The starting design was a nanobody (VHH) modelled against a DUF2947 domain-containing protein from Ferrimonas.

Target sequence: MNYTDLDAYPFAWVFRRADLAISDEDKAQIRPLARHFAKQVWQREVSDDGAELDRLGNKDWPRRGDVWQDTVRWDDAFDSDEAELPEALSSHLVWNSETIVYICYDPEHILETRYGVFKRCWKAFLFAAEETLVVGRKRKETLWFTDETSVRRGIRP

Starting design: QVQLVETGGGLVQPGGSLRLSCTASGFPFSDHIMNWVRQAPGKGLEWLSSIKQAGTNKLYADSVKGRFTISRDNAKNTLYLQMNSLQPDDTAVYFCAKDTSQEDPDGFAYWGQGTQVTVSS

This is the structural model for those sequences.
């Protein structure tokens, strides 16, 4: 099995917060990867060696300086009443609502969803992790939330 | 050994303010999401607020949004809840909790002993 139930995911409680207003329809489209599949996707999308984000080697594409165009702040948007992913981030991705998205926390913890769900619910995906790398399947646009305030906007190789 | 000690509760009139503190020990405080929950007499636990490790990202229950402010001081291993515009319905025992904001049937959540807040004229 490549996926597990969201209710069994260690940080599933974040998606149940009433102030995040996440619909049952949206929650049904959030699929945690099973441990073995998460490792395969991580090796393909992030680091061939399976390195965690804080231990990436010089050959891992997120460590390459030419990937990252700039860094913007996201903390004011997170604290605002606006629910959707801010324009500065959505305009960088330029994805349609059905683009498959991997929200990558570490080699064993990856959530798969559709971009429409990520755009509406982004705060929940970011709350329970210190760093988060967001990649689209077959897309080069990427975001790296490096801490609670900074997100890098990039184009992966 | 994980220890959480809540202080700052008391009796206050409607419209008043209180600031709760939670002093943590026995774990690396700055590595964990922290939460405030409360339990009114005869009721279940109600999650109120969560704060991320660095103290910038915060979540609030609708019942307290705009009135309560969660904060943390990682250098002092202390979590805070500033409560303004208190009403009688805020009367409860207030607990800080490590990692999860809700009661976990498996017992993963750690709570303190709580501090009583009573809002009465």
């Amino acid at each position: 099995m490549n996926y597990t139930d969201l209710d069994a995911y260690p940080f599933a409680w974040v998606f149940r917060r009433a102030d995040l207003a996440i619909s049952d329809e949206d929650k049904a489209q959030i699929r945690p990867l099973a441990r073995h599949f998460a490792k395969q996707v991580w090796q393909r999308e992030v680091s061939d060696d399976g390195a965690e984000l804080d231990r990436l080697g010089n050959k891992d594409w997120p460590r390459r300086g030419d990937v990252w165009q700039d860094t913007v702040r996201w903390d004011d948007a997170f604290d605002s009443d606006e629910a959707e992913l801010p324009e500065a981030l959505s305009s960088h991705l330029v994805w349609n609502s059905e683009t498959i998205v991997y929200i990558c926390y570490d080699p064993e913890h990856i959530l798969e969803t559709r971009y429409g769900v990520f755009k509406r619910c982004w705060k929940a995906f970011l709350f329970a992790a210190e760093e988060t790398l967001v990649v689209g399947r077959k897309r080069k646009e990427t975001l790296w939330f490096t801490d609670e305030t900074s997100v890098r906007r990039g184009i992966r190789p | 050994q994980v220890q959480l000690v809540e202080t700052g509760g008391g009796l206050v009139q409607p419209g008043g303010s209180l600031r709760l503190s939670c002093t943590a020990s026995g774990f690396p405080f700055s590595d964990h999401i922290m939460n405030w929950v409360r339990q009114a007499p005869g009721k279940g636990l109600e999650w109120l607020s969560s704060i991320k490790q660095a103290g910038t990202n915060k979540l609030y229950a609708d019942s307290v949004k705009g009135r309560f402010t969660i904060s943390r001081d990682n250098a002092k291993n202390t979590l805070y809840l500033q409560m303004n515009s208190l009403q009688p319905d805020d009367t409860a025992v207030y607990f800080c909790a490590k990692d999860t904001s809700q009661e976990d049937p498996d017992g993963f959540a750690y709570w303190g002993q709580g501090t009583q807040v009573t809002v009465s004229s």

All structures and outcomes here were computed, and no affinity was measured. Numbering runs sequentially along each chain rather than by an antibody scheme.

The binder sat mainly on its CDR2 loop. Its I33, S50, K52, N57 and L59 gathered around target F127, while the backbones of its Q53, A54, T56 and N57 hydrogen-bonded to target E148. From the framework, W47 lay against target R17, and the Y60 backbone hydrogen-bonded to target D19. This was the first working design, meaning the best so far, against which each candidate was compared.

## Candidate 1: S50->W

Binder S50, in CDR2, rested against target F127. With tryptophan there, predicted affinity fell sharply. The complex could not be modelled with confidence, perhaps because an indole needed far more room than the serine had occupied.

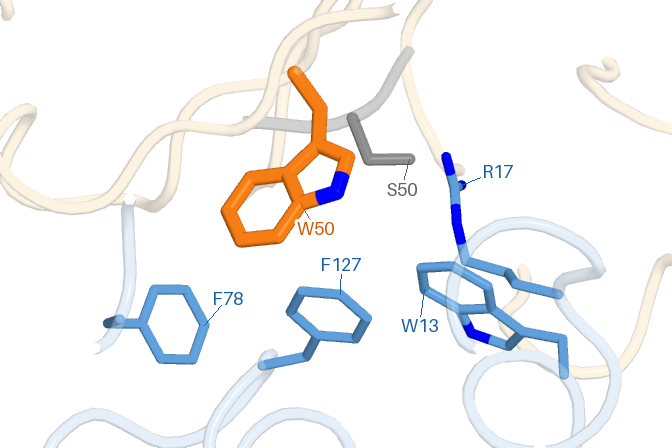
S50->W among target W13, R17, F78 and F127, with the old side chain gray, the new one orange and target residues blue. In every panel, a dashed line is a polar contact in that particular model; the text follows the consensus of the predictions, so the two can differ.

## Candidate 2: I33->H

Histidine replaced I33, the CDR1 contact with target F127. Predicted affinity fell, and no reliable pose emerged. A polar ring was probably a poorer partner for that phenylalanine than an aliphatic side chain.

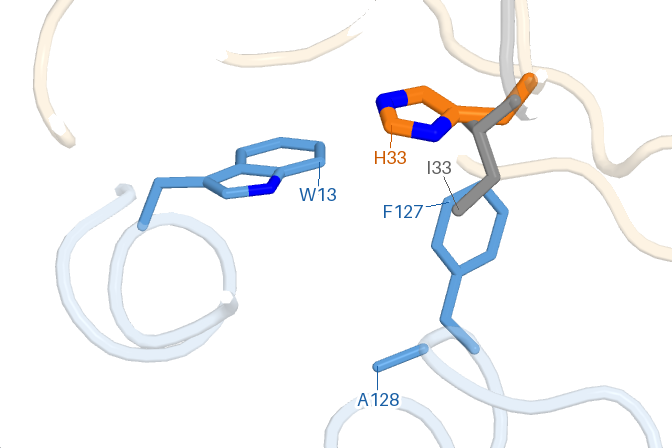
I33->H beside target W13, F127 and A128.

## Candidate 3: N35->D

This mutation put a negative charge at CDR1 N35, which had no consistent contact with the target. It lowered predicted affinity and left the binder's placement uncertain. The contacts did not explain the loss.

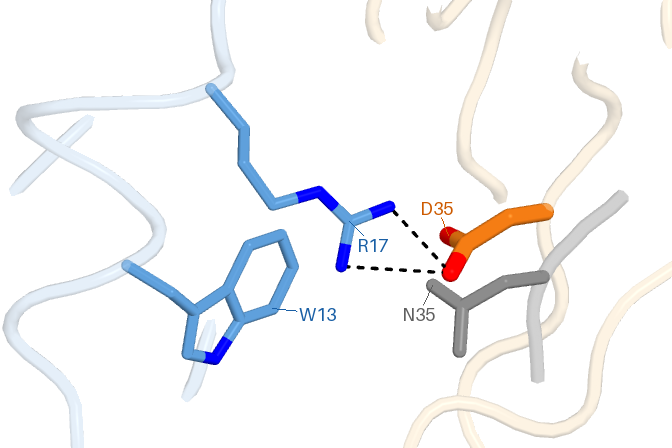
N35->D with target W13 and R17.

## Candidate 4: L59->F

L59 in CDR2 touched a hydrophobic patch formed by target L20, F78 and F127. Exchanging it for phenylalanine brought a large fall in predicted affinity, with no dependable pose. Both side chains are nonpolar, so size or shape was the likelier problem.

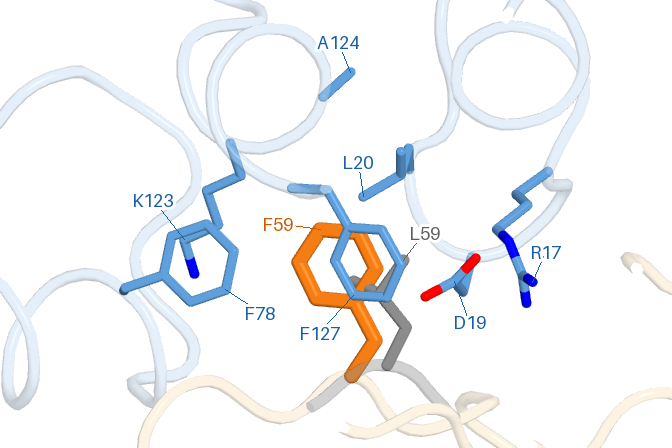
L59->F and its target surroundings, including L20, F78 and F127.

## Candidate 5: K52->L

K52 in CDR2 hydrogen-bonded to the backbone of target L126 and A129 and lay against target F127 and E148. Predicted affinity fell steeply with leucine, and the binder could not be placed confidently. Losing the amine that reached those backbone carbonyls was a plausible cause. The starting design remained the working design.

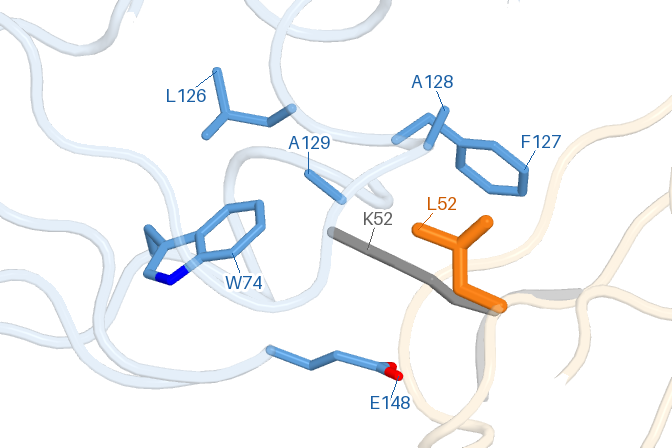
K52->L laid onto the earlier design's pose, near target L126, F127, A129 and E148.

## Candidate 6: L59->I and D99->Q

Binder L59, against target L20, F78 and F127, became isoleucine, and CDR3 D99, which only grazed target W13, became glutamine. Predicted affinity rose, and both mutations entered the working design.

I59 kept the leucine's contacts and added target R17 and D19, while Q99 settled against target W13. Elsewhere, framework K65 gained a salt bridge to target D19, and binder N57 lost its contacts with target E148. Isoleucine's branching may have fitted better, or a neutral amide may have suited the tryptophan, but neither mutation was tested alone.

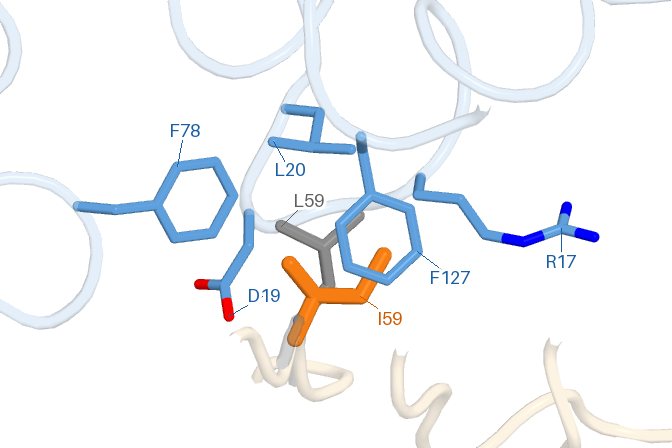
L59->I among target R17, D19, L20, F78 and F127.

## Candidate 7: N57->P and I59->L

Proline replaced CDR2 N57, which touched target W74, F78 and F127, while binder I59, spanning target R17, D19 and the hydrophobic patch, reverted to leucine. Predicted affinity fell far below that of the working design, and no trustworthy pose was found. Proline restricts the backbone and lacks an amide hydrogen, so it may have distorted the loop, though the reversion could also have contributed.

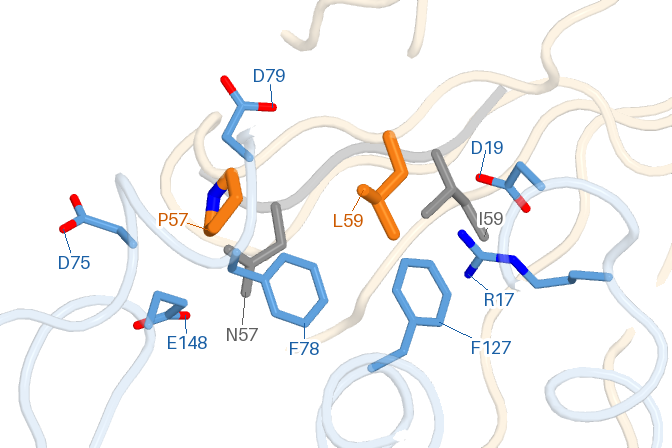
N57->P and I59->L with target residues including R17, D19, F78, F127 and E148.

## Candidate 8: K52->V

Binder K52, still bonded to the backbone of target L126 and A129, was shortened to valine. The result was a large fall in predicted affinity and an uncertain pose. Like leucine, valine has no side-chain hydrogen-bond donor, which suggested that lysine's reach and charged tip mattered.

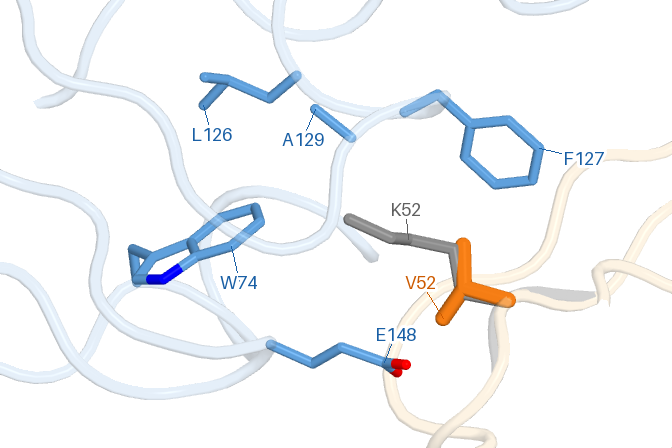
K52->V laid onto the earlier design's pose, near target W74, L126, F127, A129 and E148.

## Candidate 9: N57->L

Leucine took the place of binder N57 against target W74, F78 and F127. Predicted affinity rose, and the mutation was carried forward.

L57 contacted target W74, D75, F78 and E148, leaving F127 and restoring the backbone hydrogen bond to E148. Binder T56 now leaned on target D75, E148 and T149 but lost its side-chain hydrogen bond to E148, and binder K52 lost its bond to target L126. A nonpolar side chain probably suited the aromatic rings well enough to outweigh those losses.

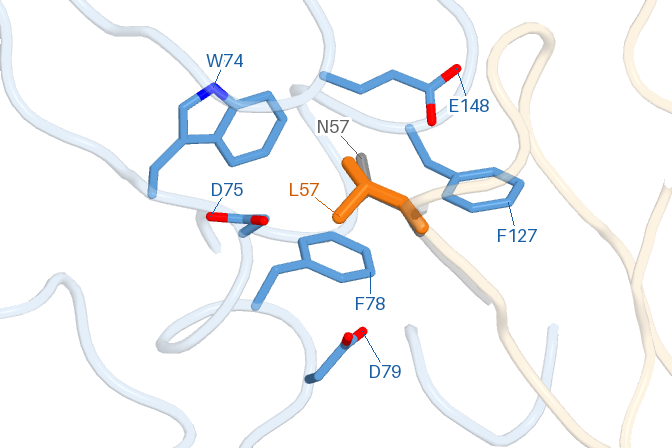
N57->L among target W74, D75, F78, D79, F127 and E148.

## Candidate 10: I59->F

Binder I59 lay against target R17, D19, L20, F78 and F127. When it became phenylalanine, predicted affinity fell heavily and no convincing pose remained. This echoed candidate 4 in a different background, strengthening the inference that the ring did not fit here.

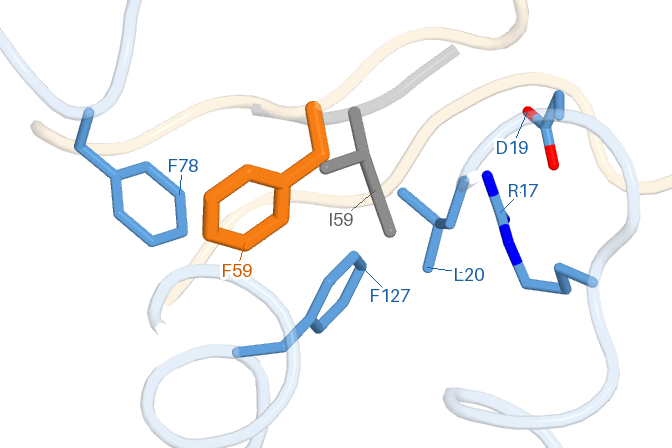
I59->F beside target R17, D19, L20, F78 and F127.

## Candidate 11: L57->G and Q99->Y

Binder L57, touching target W74, D75, F78 and E148, became glycine, and binder Q99, against target W13, became tyrosine. Together they sent predicted affinity sharply down, leaving the binding geometry unresolved. Glycine removed a packing side chain and tyrosine may have crowded the tryptophan, but their effects could not be separated.

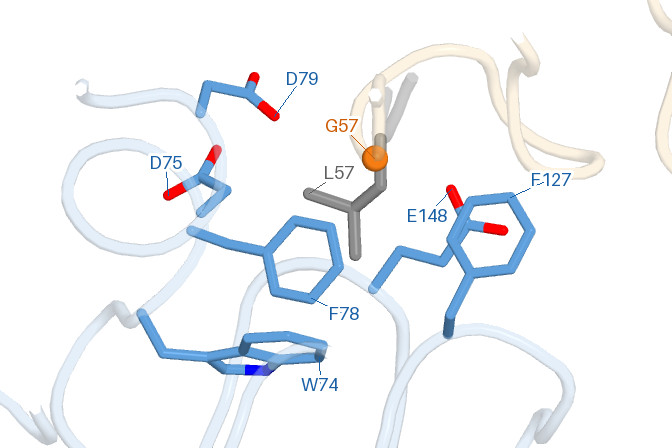
L57->G with target W74, D75, F78, D79, F127 and E148.

## Candidate 12: T56->I

T56 in CDR2 contacted target D75, E148 and T149, with a backbone hydrogen bond to E148. Isoleucine raised predicted affinity and joined the working design.

I56 kept all of those contacts, and binder Q53 gained one with target E130. Isoleucine preserves threonine's beta branching while offering more nonpolar surface, so it may have covered the same site more fully.

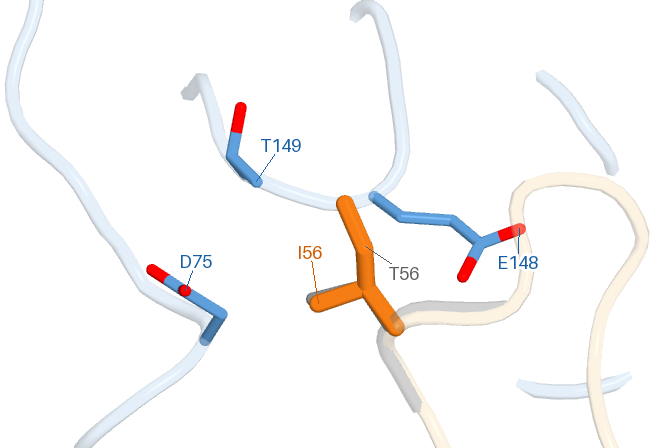
T56->I beside target D75, E148 and T149.

## Candidate 13: L57->F and K58->R

Two CDR2 neighbours changed: L57, seated against target W74, D75, F78 and E148, and K58, which only brushed target F78 and F127. Predicted affinity fell by a wide margin.

F57 kept the leucine's partners and added target F127, but lost the backbone hydrogen bond to target E148. R58 made only glancing contact with target D19, D79 and F127. Binder I56 lost target D75 and T149, and binder Q53 lost target E130. The larger ring may have displaced the loop, although a role for the arginine could not be excluded.

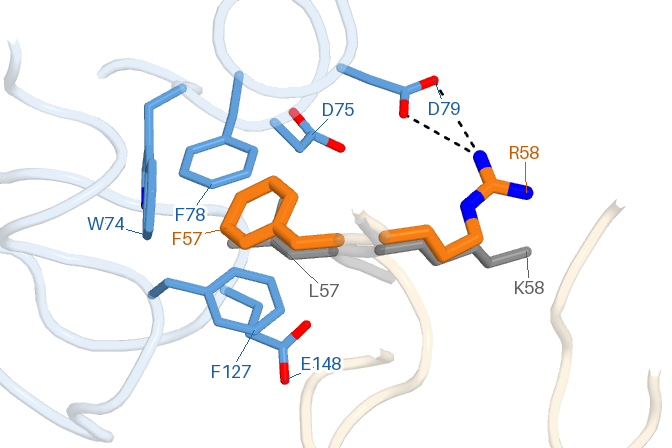
L57->F and K58->R with target W74, D75, F78, D79, F127 and E148.

## Candidate 14: G55->A

G55 in CDR2 had only marginal contact with target E148. Predicted affinity held about level with alanine, and glycine was retained. A55 was similarly peripheral, so its methyl group apparently added little and disturbed little.

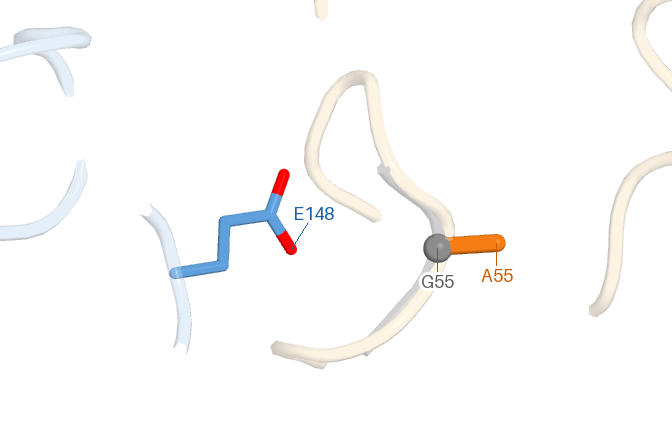
G55->A near target E148.

## Candidate 15: D106->W

In CDR3, D106 formed a salt bridge and a backbone hydrogen bond with target R17. Tryptophan left predicted affinity essentially unchanged and was not adopted. W106 made no lasting contact with the target, so the contacts did not account for the tolerance. Possibly the original bonds gained little over interactions with water.

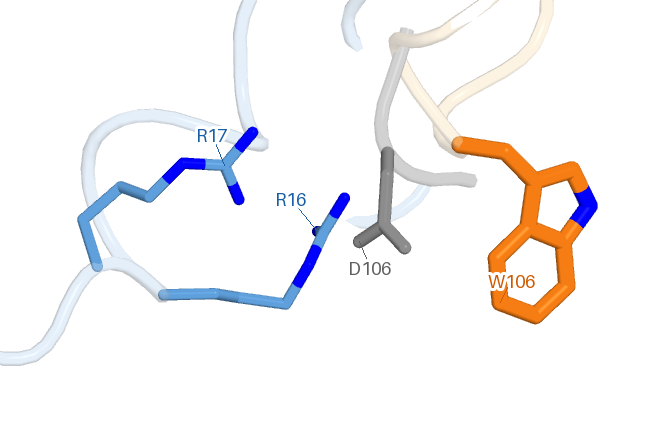
D106->W near target R16 and R17.

## The final design

Candidate 12 was the best overall, carrying T56->I, N57->L, L59->I and D99->Q. Its predicted affinity was far above that of the start, and its interface was modelled with confidence.

Final design: QVQLVETGGGLVQPGGSLRLSCTASGFPFSDHIMNWVRQAPGKGLEWLSSIKQAGILKIYADSVKGRFTISRDNAKNTLYLQMNSLQPDDTAVYFCAKQTSQEDPDGFAYWGQGTQVTVSS

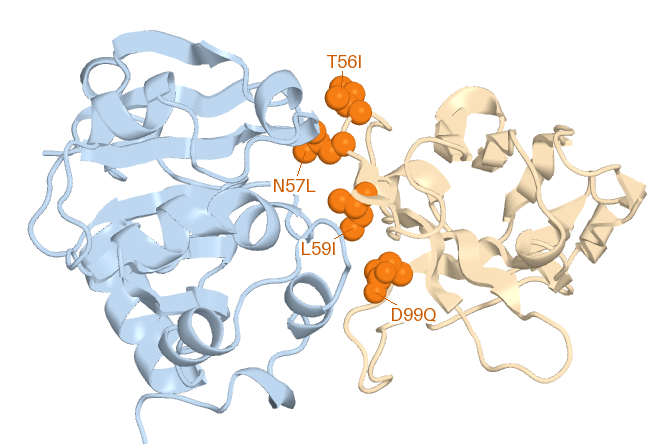
The whole final complex, with the target pale blue, the binder pale orange and side chains that differ from the start as orange spheres.

## What the predictions favored

CDR2 carried most of the interface, enclosing target F127 together with CDR1 and presenting backbone hydrogen bonds to target E148. The predictions favored a small serine at binder position 50, nonpolar isoleucine at 33, and lysine at 52, which in the final design bonded to the backbone of target F127 and A129. They also favored branched aliphatic side chains along the loop: I56 against target D75 and T149, L57 against target W74 and F78, and I59 against target L20, F78 and F127. Binder Q99, beside target W13, shared its predicted gain with I59.

Binder positions 55 and 106 each tolerated the one substitution tried. The models argued against tryptophan at 50, phenylalanine at 59, histidine at 33, aspartate at 35 and aliphatic replacements for K52. Proline, glycine and phenylalanine at 57 also looked worth avoiding, though each was tested only alongside a second mutation.